User: The target is an HTH cro/C1-type domain-containing protein.

Target sequence: MPPEDEHRVQVHLDRLLAERGMTLSELAARVGITVVNLSVLKNDRAKAIRFSTLTAICRELDCQPGDLLSVRDH

Starting antibody Fv, numbered sequentially along each chain: VH: EVQLVQSGAEVKKPGSSVKVSCKASGYTFTDYWIHWVRQAPGQGLEWIGEIDPDSGRTNYNQKFKDRATLTVDKSTSTAYMELSSLRSEDTAVYYCARALGMFGGDAGFGIWGQGTLVTVSS VL: DIQMTQSPSSVSASVGDRVTITCKASQGIDVELAWYQQKPGKSPKLLIYAANNLYSGVPSRFSDSGSGTDFTLTISSLQPEDFATYFCQQFYDKLITFGGGTKVEIK

Co-folded model of the target and the binder:
């Protein structure tokens, strides 16, 4: 990844889950990944996401990558 | 083997500052947040804050926001916690820790430093 | 902030006893909770995280249950090395908080 020091990606997983009445553990089961790996995304601690994981999350949440991820100006 | 090794015990006077070091080895330092937790004698655990060694981003427990400063030195794979305006209530063992999970870590703290006793007395 | 309330504060038990420790979150945290063991003078050791995921090297006599707000740690048959203080910790929120601890003592 290019300069790790300054990524500004925000992850909106918490909001999307709340809107759908879905828990993190329910999403984890549907996507087929661990709660631990999803919690990294939910709490803005993730350094990377695989495109296959991104696709699976977006399918289960019926959303686009741009609904899940945004880039902060600052 | 993944290790976090902390600097030695410190005795400080009220009003001064302390800076505790935490040297990481056995993994890619910039891949995981470093957390800081303290434990006063006979007391429970209290989260101070965290730092992303990659970006330098920090999150602090509100209780410590005005007195704690978390930094890293990527070249030595070392994290630092500085606590200023020390009081007797700050006497505690200070731990650094790293959480589980890939690509940043978020879950239980599987890796802990050995702890650094900071004693604040006149 | 999510407050974590542990009970009891201490328990006296004998080797071979079943010991149950509870932890209550001030709001729903799904299964985003971890349990630690700490012996005097030592760093905490992770036991269980995210609903029955035993950390490496943790004996199978340790288990947990619960989701949402009410959680329990169970030691099915207490061993001499299990006399320690146990803490819960939530990782649901960025602002990490711990329970106050439960000391398991020899009866």
């Amino acid at each position: 990844m290019p300069p790790e020091d300054e990524h500004r990606v925000q992850v909106h997983l918490d909001r999307l889950l709340a809107e759908r009445g879905m828990t993190l553990s329910e999403l984890a089961a549907r996507v087929g990944i661990t709660v631990v790996n999803l919690s990294v995304l939910k709490n803005d601690r993730a350094k990377a996401i695989r495109f296959s994981t991104l696709t699976a999350i977006c399918r289960e949440l019926d959303c686009q990558p741009g609904d899940l991820l945004s880039v902060r100006d600052h | 083997e993944v290790q976090l090794v902390q600097s030695g015990a410190e005795v400080k006077k009220p009003g001064s500052s302390v800076k505790v070091s935490c040297k990481a080895s056995g993994y890619t330092f910039t891949d995981y947040w470093i957390h800081w937790v303290r434990q006063a004698p006979g007391q429970g655990l209290e989260w101070i804050g965290e730092i992303d060694p990659d970006s330098g981003r920090t999150n602090y427990n509100q209780k410590f926001k005005d007195r704690a400063t978390l930094t890293v030195d990527k070249s030595t794979s070392t994290a630092y916690m500085e606590l200023s305006s020390l009081r007797s209530e700050d006497t505690a063992v200070y731990y650094c820790a790293r959480a589980l999970g890939m690509f940043g870590g978020d879950a239980g703290f599987g890796i802990w430093g050995q702890g650094t006793l900071v004693t604040v007395s006149s | 902030d999510i407050q974590m309330t542990q009970s009891p504060s201490s328990v006296s038990a004998s080797v071979g006893d079943r010991v149950t420790i509870t932890c209550k979150a001030s709001q729903g945290i799904d299964v985003e909770l971890a349990w630690y063991q700490q012996k005097p003078g030592k760093s905490p050791k992770l036991l269980i995280y995210a609903a029955n995921n035993l950390y490496s090297g943790v004996p199978s006599r340790f288990s947990d249950s619960g989701s949402g707000t009410d959680f329990t740690l169970t030691i099915s048959s207490l061993q001499p090395e299990d006399f320690a203080t146990y803490f819960c910790q939530q990782f649901y929120d960025k602002l990490i908080t711990f329970g106050g601890g439960t000391k398991v003592e020899i009866k």

Expert: All structures and binding changes here are computed predictions, not laboratory measurements.

User: In the first trial, does heavy-chain p.Met102Glu tighten binding?

Expert: Yes, predicted binding is tighter, and this variant becomes the baseline. In CDR-H3, methionine only grazes target Asn37 and Val40. Glutamate rests against Asn37, hydrogen-bonds to it through the backbone, and forms a salt bridge with target Arg50, suggesting that these polar neighbours suit it better.

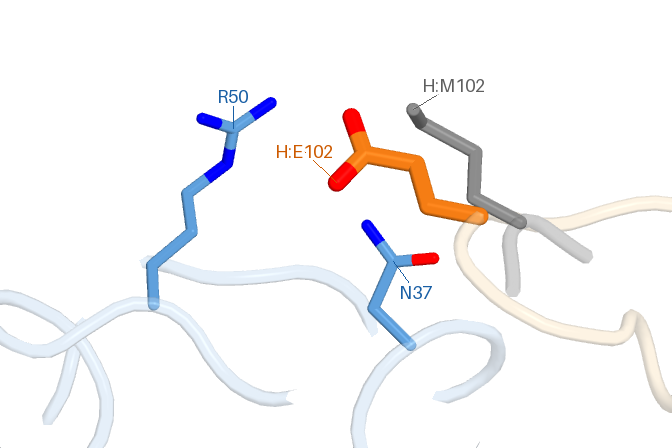
Heavy-chain p.Met102Glu, old side chain gray and new orange, with target Asn37 and Arg50 in blue. Throughout, dashed lines are the polar contacts of just the one model drawn; some don't hold up in repeat predictions, and the text doesn't count them.

User: Is heavy-chain p.Gly56Leu worth keeping?

Expert: Not especially; predicted binding barely changes, so glycine stays. This CDR-H2 position brushes target Asp5, and leucine finds no lasting contact.

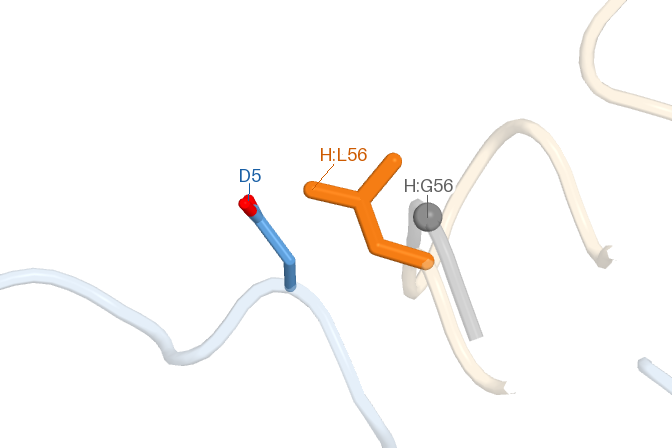
Heavy-chain p.Gly56Leu with target Asp5.

User: Does light-chain p.Asp93Thr retain, exceed or fall short of baseline binding?

Expert: It retains it in the prediction and is not adopted. Both residues merely skim target Asn43 and Arg45 from CDR-L3.

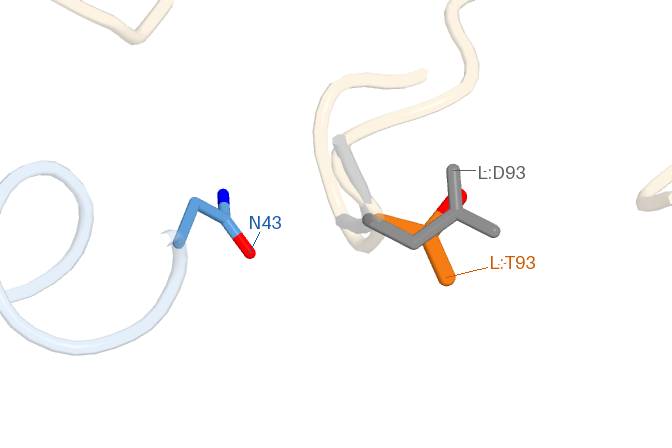
Light-chain p.Asp93Thr with target Asn43.

User: Does heavy-chain p.Gly108Ile make the association less stable?

Expert: No, the modelled association becomes more stable, and the mutation joins the baseline. Glycine has no steady contact, whereas isoleucine reaches from CDR-H3 to target Val36, a plausible hydrophobic match. The pose also shifts, making and breaking hydrogen bonds elsewhere, so that contact may not explain everything.

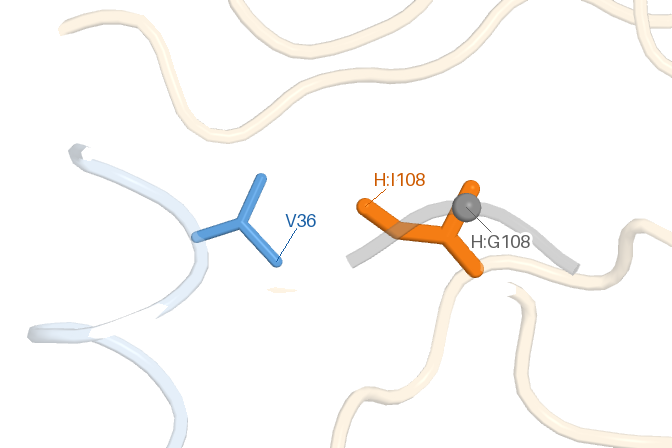
Heavy-chain p.Gly108Ile with target Val36.

User: Does heavy-chain p.Asp106Gly bind more tightly than that baseline?

Expert: Yes, it is predicted to, and it is carried forward. This CDR-H3 aspartate originally bonds with target Ser39, Asn43 and Arg45, but now just lies against Val36. Glycine sits lightly there, perhaps sparing the cost of a charge beside a nonpolar group. Heavy-chain Trp33 and Glu102 also regain hydrogen bonds to target Arg45 and Asn37, respectively.

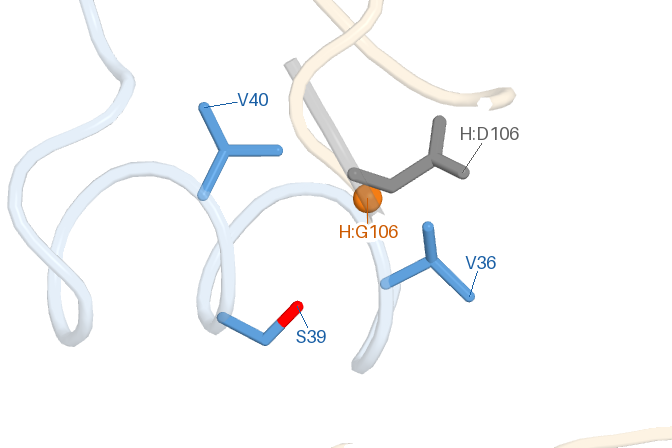
Heavy-chain p.Asp106Gly with target Val36, Ser39 and Val40.

User: Would heavy-chain p.Phe103Asp be worth adopting?

Expert: Not especially; computed binding is similar, so phenylalanine stays. Its ring lies along target Ala46, Lys47 and Ala48. Aspartate keeps the Ala46 and Lys47 contacts and hydrogen-bonds to the Lys47 backbone, which may offset losing the ring.

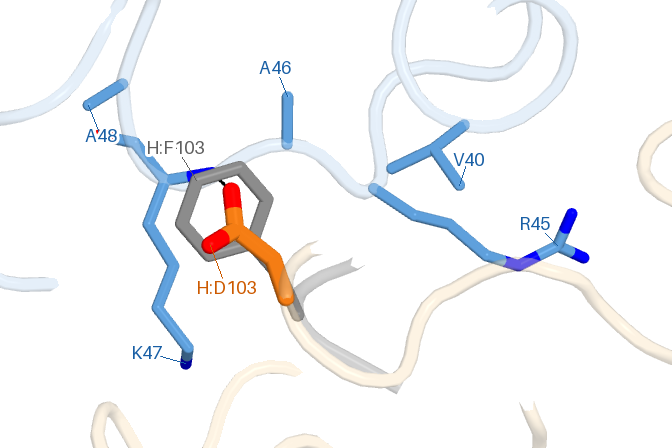
Heavy-chain p.Phe103Asp with target Ala46, Lys47 and Ala48.

User: How does heavy-chain p.Gly101Lys compare with the baseline?

Expert: Its predicted binding falls short, and it is dropped. Glycine grazes target Val36 and Asn37, while lysine finds no steady partner. Heavy-chain Glu102 loses its hydrogen bond to target Asn37, and heavy-chain Phe103 its packing against target Ala46 and Lys47, suggesting that lysine disturbs CDR-H3.

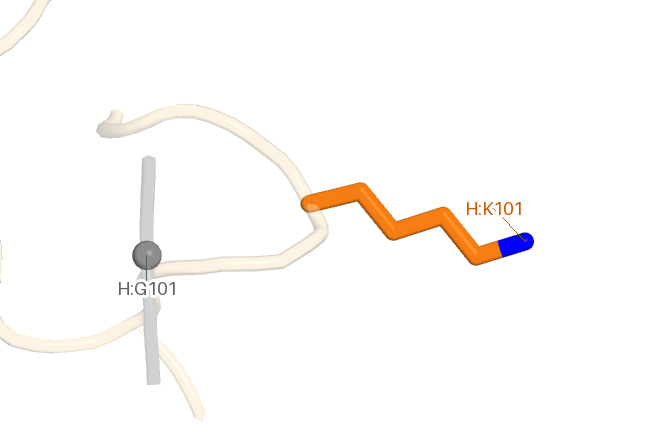
Heavy-chain p.Gly101Lys, with the old binder laid onto the new pose.

User: Does light-chain p.Glu32Gly destabilize the complex?

Expert: No, predicted stability is about the same, and the baseline stands. Glycine gives up this CDR-L1 glutamate's contact with target Leu24 and salt bridge to Lys42. Light-chain Tyr92 settles against both, possibly compensating.

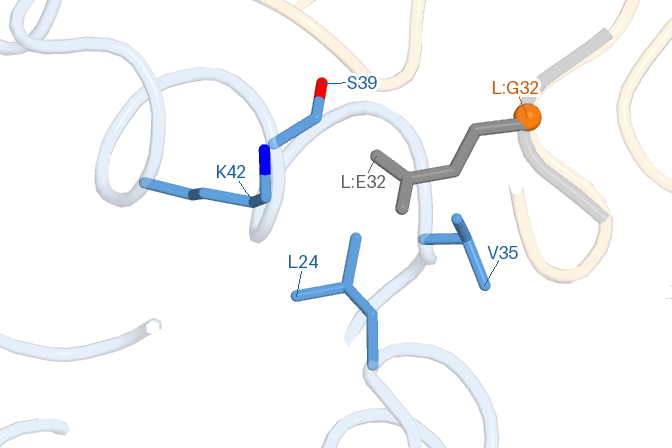
Light-chain p.Glu32Gly with target Leu24 and Lys42.

User: Is binding tighter with heavy-chain p.Glu102Gly?

Expert: No, it is predicted to be far weaker, so glutamate stays. Glycine keeps the backbone hydrogen bond to target Asn37 but loses the packing, and neighbouring heavy-chain Phe103 rearranges. The side chain may help organize the loop. Its earlier salt bridge to target Arg50 is already absent from the baseline, so does not explain the drop.

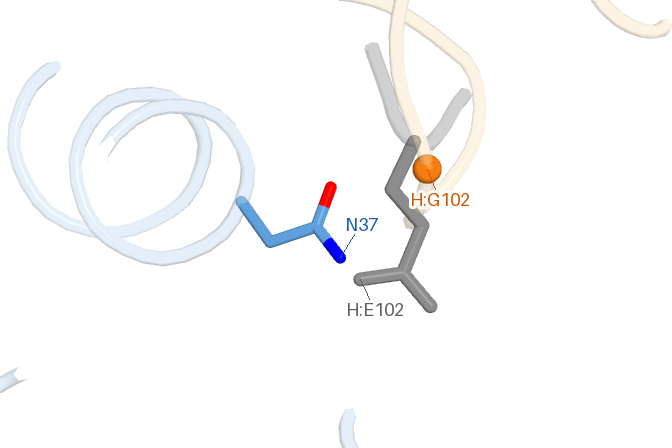
Heavy-chain p.Glu102Gly with target Asn37.

User: Is heavy-chain p.Trp33Leu a mutation to keep?

Expert: No, predicted binding declines. The CDR-H1 tryptophan both leans on target Arg45 and hydrogen-bonds to its backbone. Leucine still touches Arg45, but its side chain has no hydrogen-bond donor, which probably contributes to the loss.

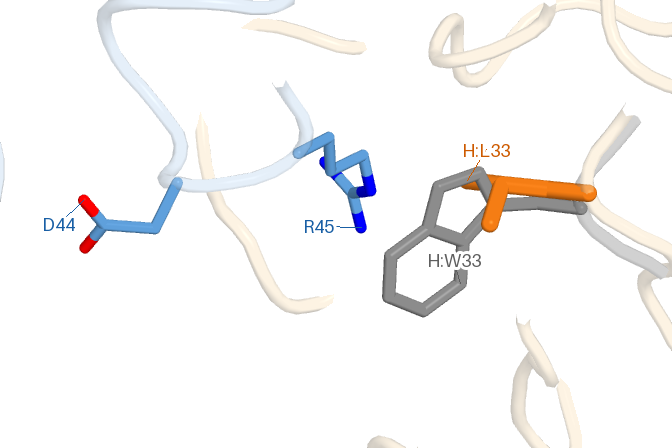
Heavy-chain p.Trp33Leu with target Asp44 and Arg45.

User: Where does light-chain p.Tyr92Phe stand against the baseline?

Expert: It matches the computed binding and is not adopted. Tyrosine hydrogen-bonds to target Lys42 and Asn43 through its own backbone. Phenylalanine keeps the Lys42 bond, and the hydroxyl appears dispensable.

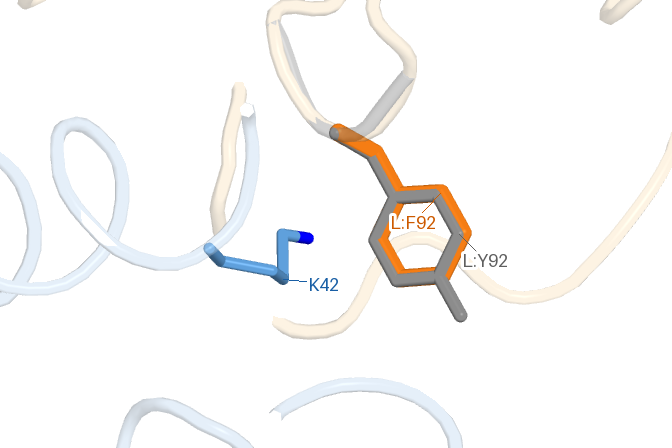
Light-chain p.Tyr92Phe with target Lys42.

User: Is the association less stable with light-chain p.Phe91Asp?

Expert: Yes, it is modelled as less stable, so phenylalanine stays. This CDR-L3 ring covers target Val36 and Ser39. Aspartate preserves only the backbone hydrogen bond to target Asn43, and seems too small and polar to replace the ring.

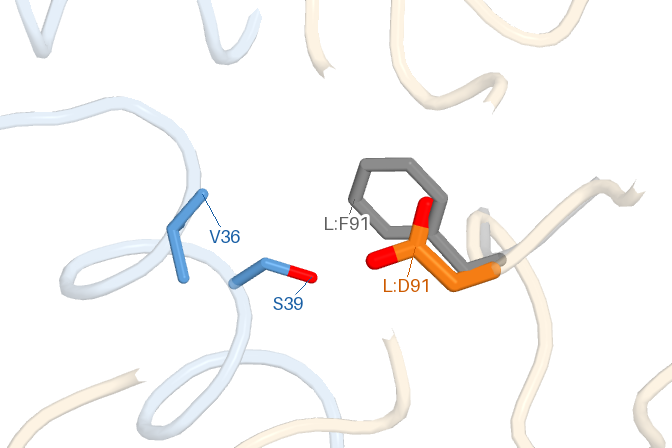
Light-chain p.Phe91Asp with target Val36 and Ser39.

User: Does heavy-chain p.Phe103Leu grip the target more tightly?

Expert: No, less tightly in the prediction, and it is set aside. Leucine only brushes target Ala46 and Lys47, where phenylalanine sits snugly. Since aspartate is tolerated, engaging this target loop seems to matter more than hydrophobicity alone.

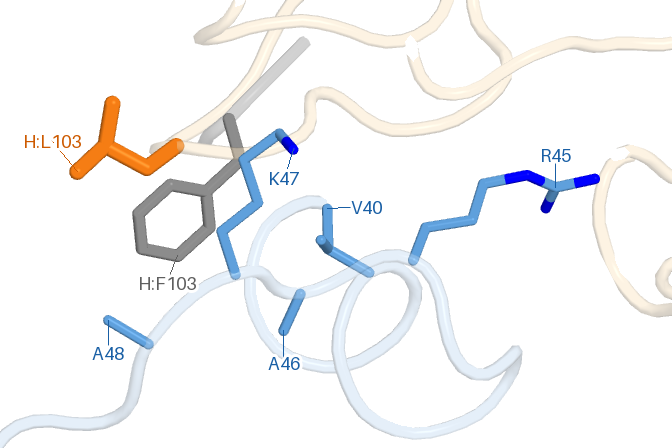
Heavy-chain p.Phe103Leu with target Ala46, Lys47 and Ala48.

User: Would light-chain p.Phe91Glu be worth carrying forward?

Expert: No, computed binding declines. Glutamate hydrogen-bonds to target Ser39 and keeps the backbone bond to Asn43, but loses the ring's packing against Val36 and Ser39. As with aspartate, an acid appears a poor substitute beside this helix.

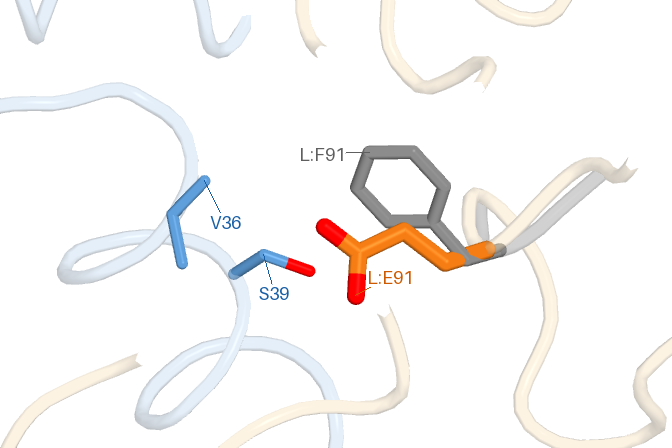
Light-chain p.Phe91Glu with target Val36 and Ser39.

User: Does light-chain p.Val31Tyr match, beat or trail the baseline?

Expert: It trails in predicted binding, so valine stays. In CDR-L1, valine nestles against target Val35, while tyrosine meets target Ser25 instead. The compact hydrophobic pairing seems the better fit.

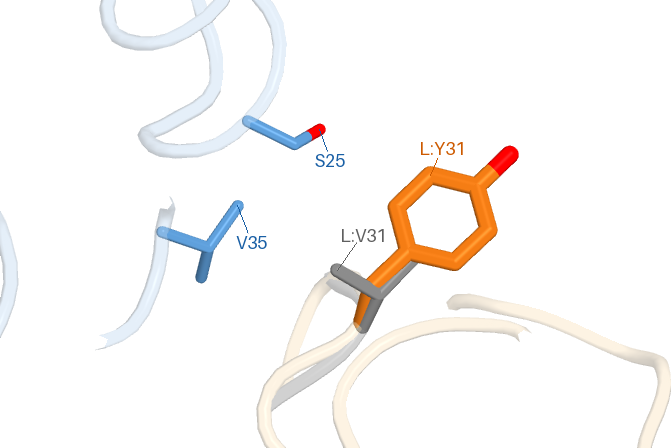
Light-chain p.Val31Tyr with target Ser25 and Val35.

User: Does heavy-chain p.Asp54Ser weaken the association?

Expert: No, predicted stability hardly moves, and the baseline stands. This CDR-H2 aspartate forms a salt bridge with target Lys47 but sits near the like charge of target Glu4. Serine hydrogen-bonds to Lys47, perhaps trading some attraction for less repulsion.

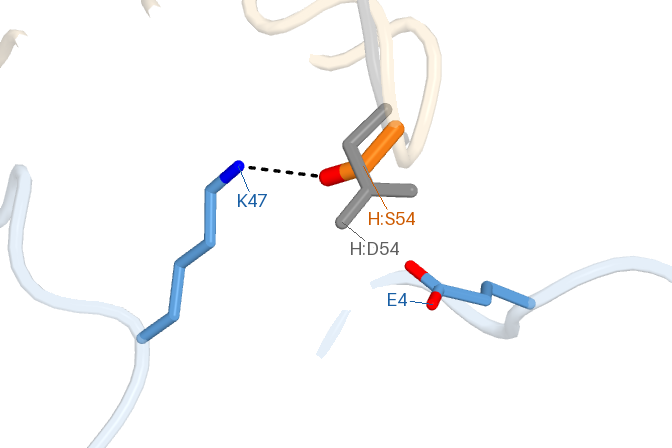
Heavy-chain p.Asp54Ser with target Glu4 and Lys47.

User: Which design ranks best overall?

Expert: The variant combining heavy-chain p.Met102Glu, p.Gly108Ile and p.Asp106Gly. It is predicted to bind far better than the start, with a confidently modelled interface.

Its sequence: VH: EVQLVQSGAEVKKPGSSVKVSCKASGYTFTDYWIHWVRQAPGQGLEWIGEIDPDSGRTNYNQKFKDRATLTVDKSTSTAYMELSSLRSEDTAVYYCARALGEFGGGAIFGIWGQGTLVTVSS VL: DIQMTQSPSSVSASVGDRVTITCKASQGIDVELAWYQQKPGKSPKLLIYAANNLYSGVPSRFSDSGSGTDFTLTISSLQPEDFATYFCQQFYDKLITFGGGTKVEIK

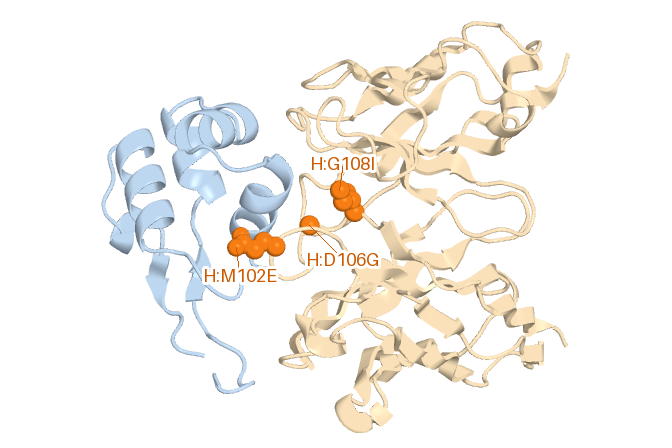
The final complex, target pale blue and binder pale orange, with side chains that differ from the start as orange spheres.

User: What does this target want from a binder?

Expert: In heavy-chain CDR-H3, the predictions favor Glu102 against target Asn37, glycines at 101 and 106, and a residue at 103 that holds target Ala46 and Lys47, as phenylalanine and aspartate do. They also favor heavy-chain Ile108, although its contact with target Val36 is not evident in the final model.

Elsewhere, heavy-chain Trp33 and Glu50 hold target Arg45, and heavy-chain Asp52 pairs with target Lys47. Light-chain Asp30 hydrogen-bonds to target Leu24 and Ser25, and light-chain Lys94 pairs with target Asp44. Of these, the trials vary only Trp33, where a ring that can donate a hydrogen bond is preferred. Against the helix bearing target Val35 and Val36, the predictions favor compact light-chain Val31 and aromatic light-chain Phe91.

The mutations tried at heavy-chain 54 and 56 and light-chain 32, 92 and 93 make little predicted difference. The predictions disfavor acids at light-chain 91, tyrosine at light-chain 31, leucine at heavy-chain 33 or 103, lysine at heavy-chain 101 and, above all, glycine at heavy-chain 102.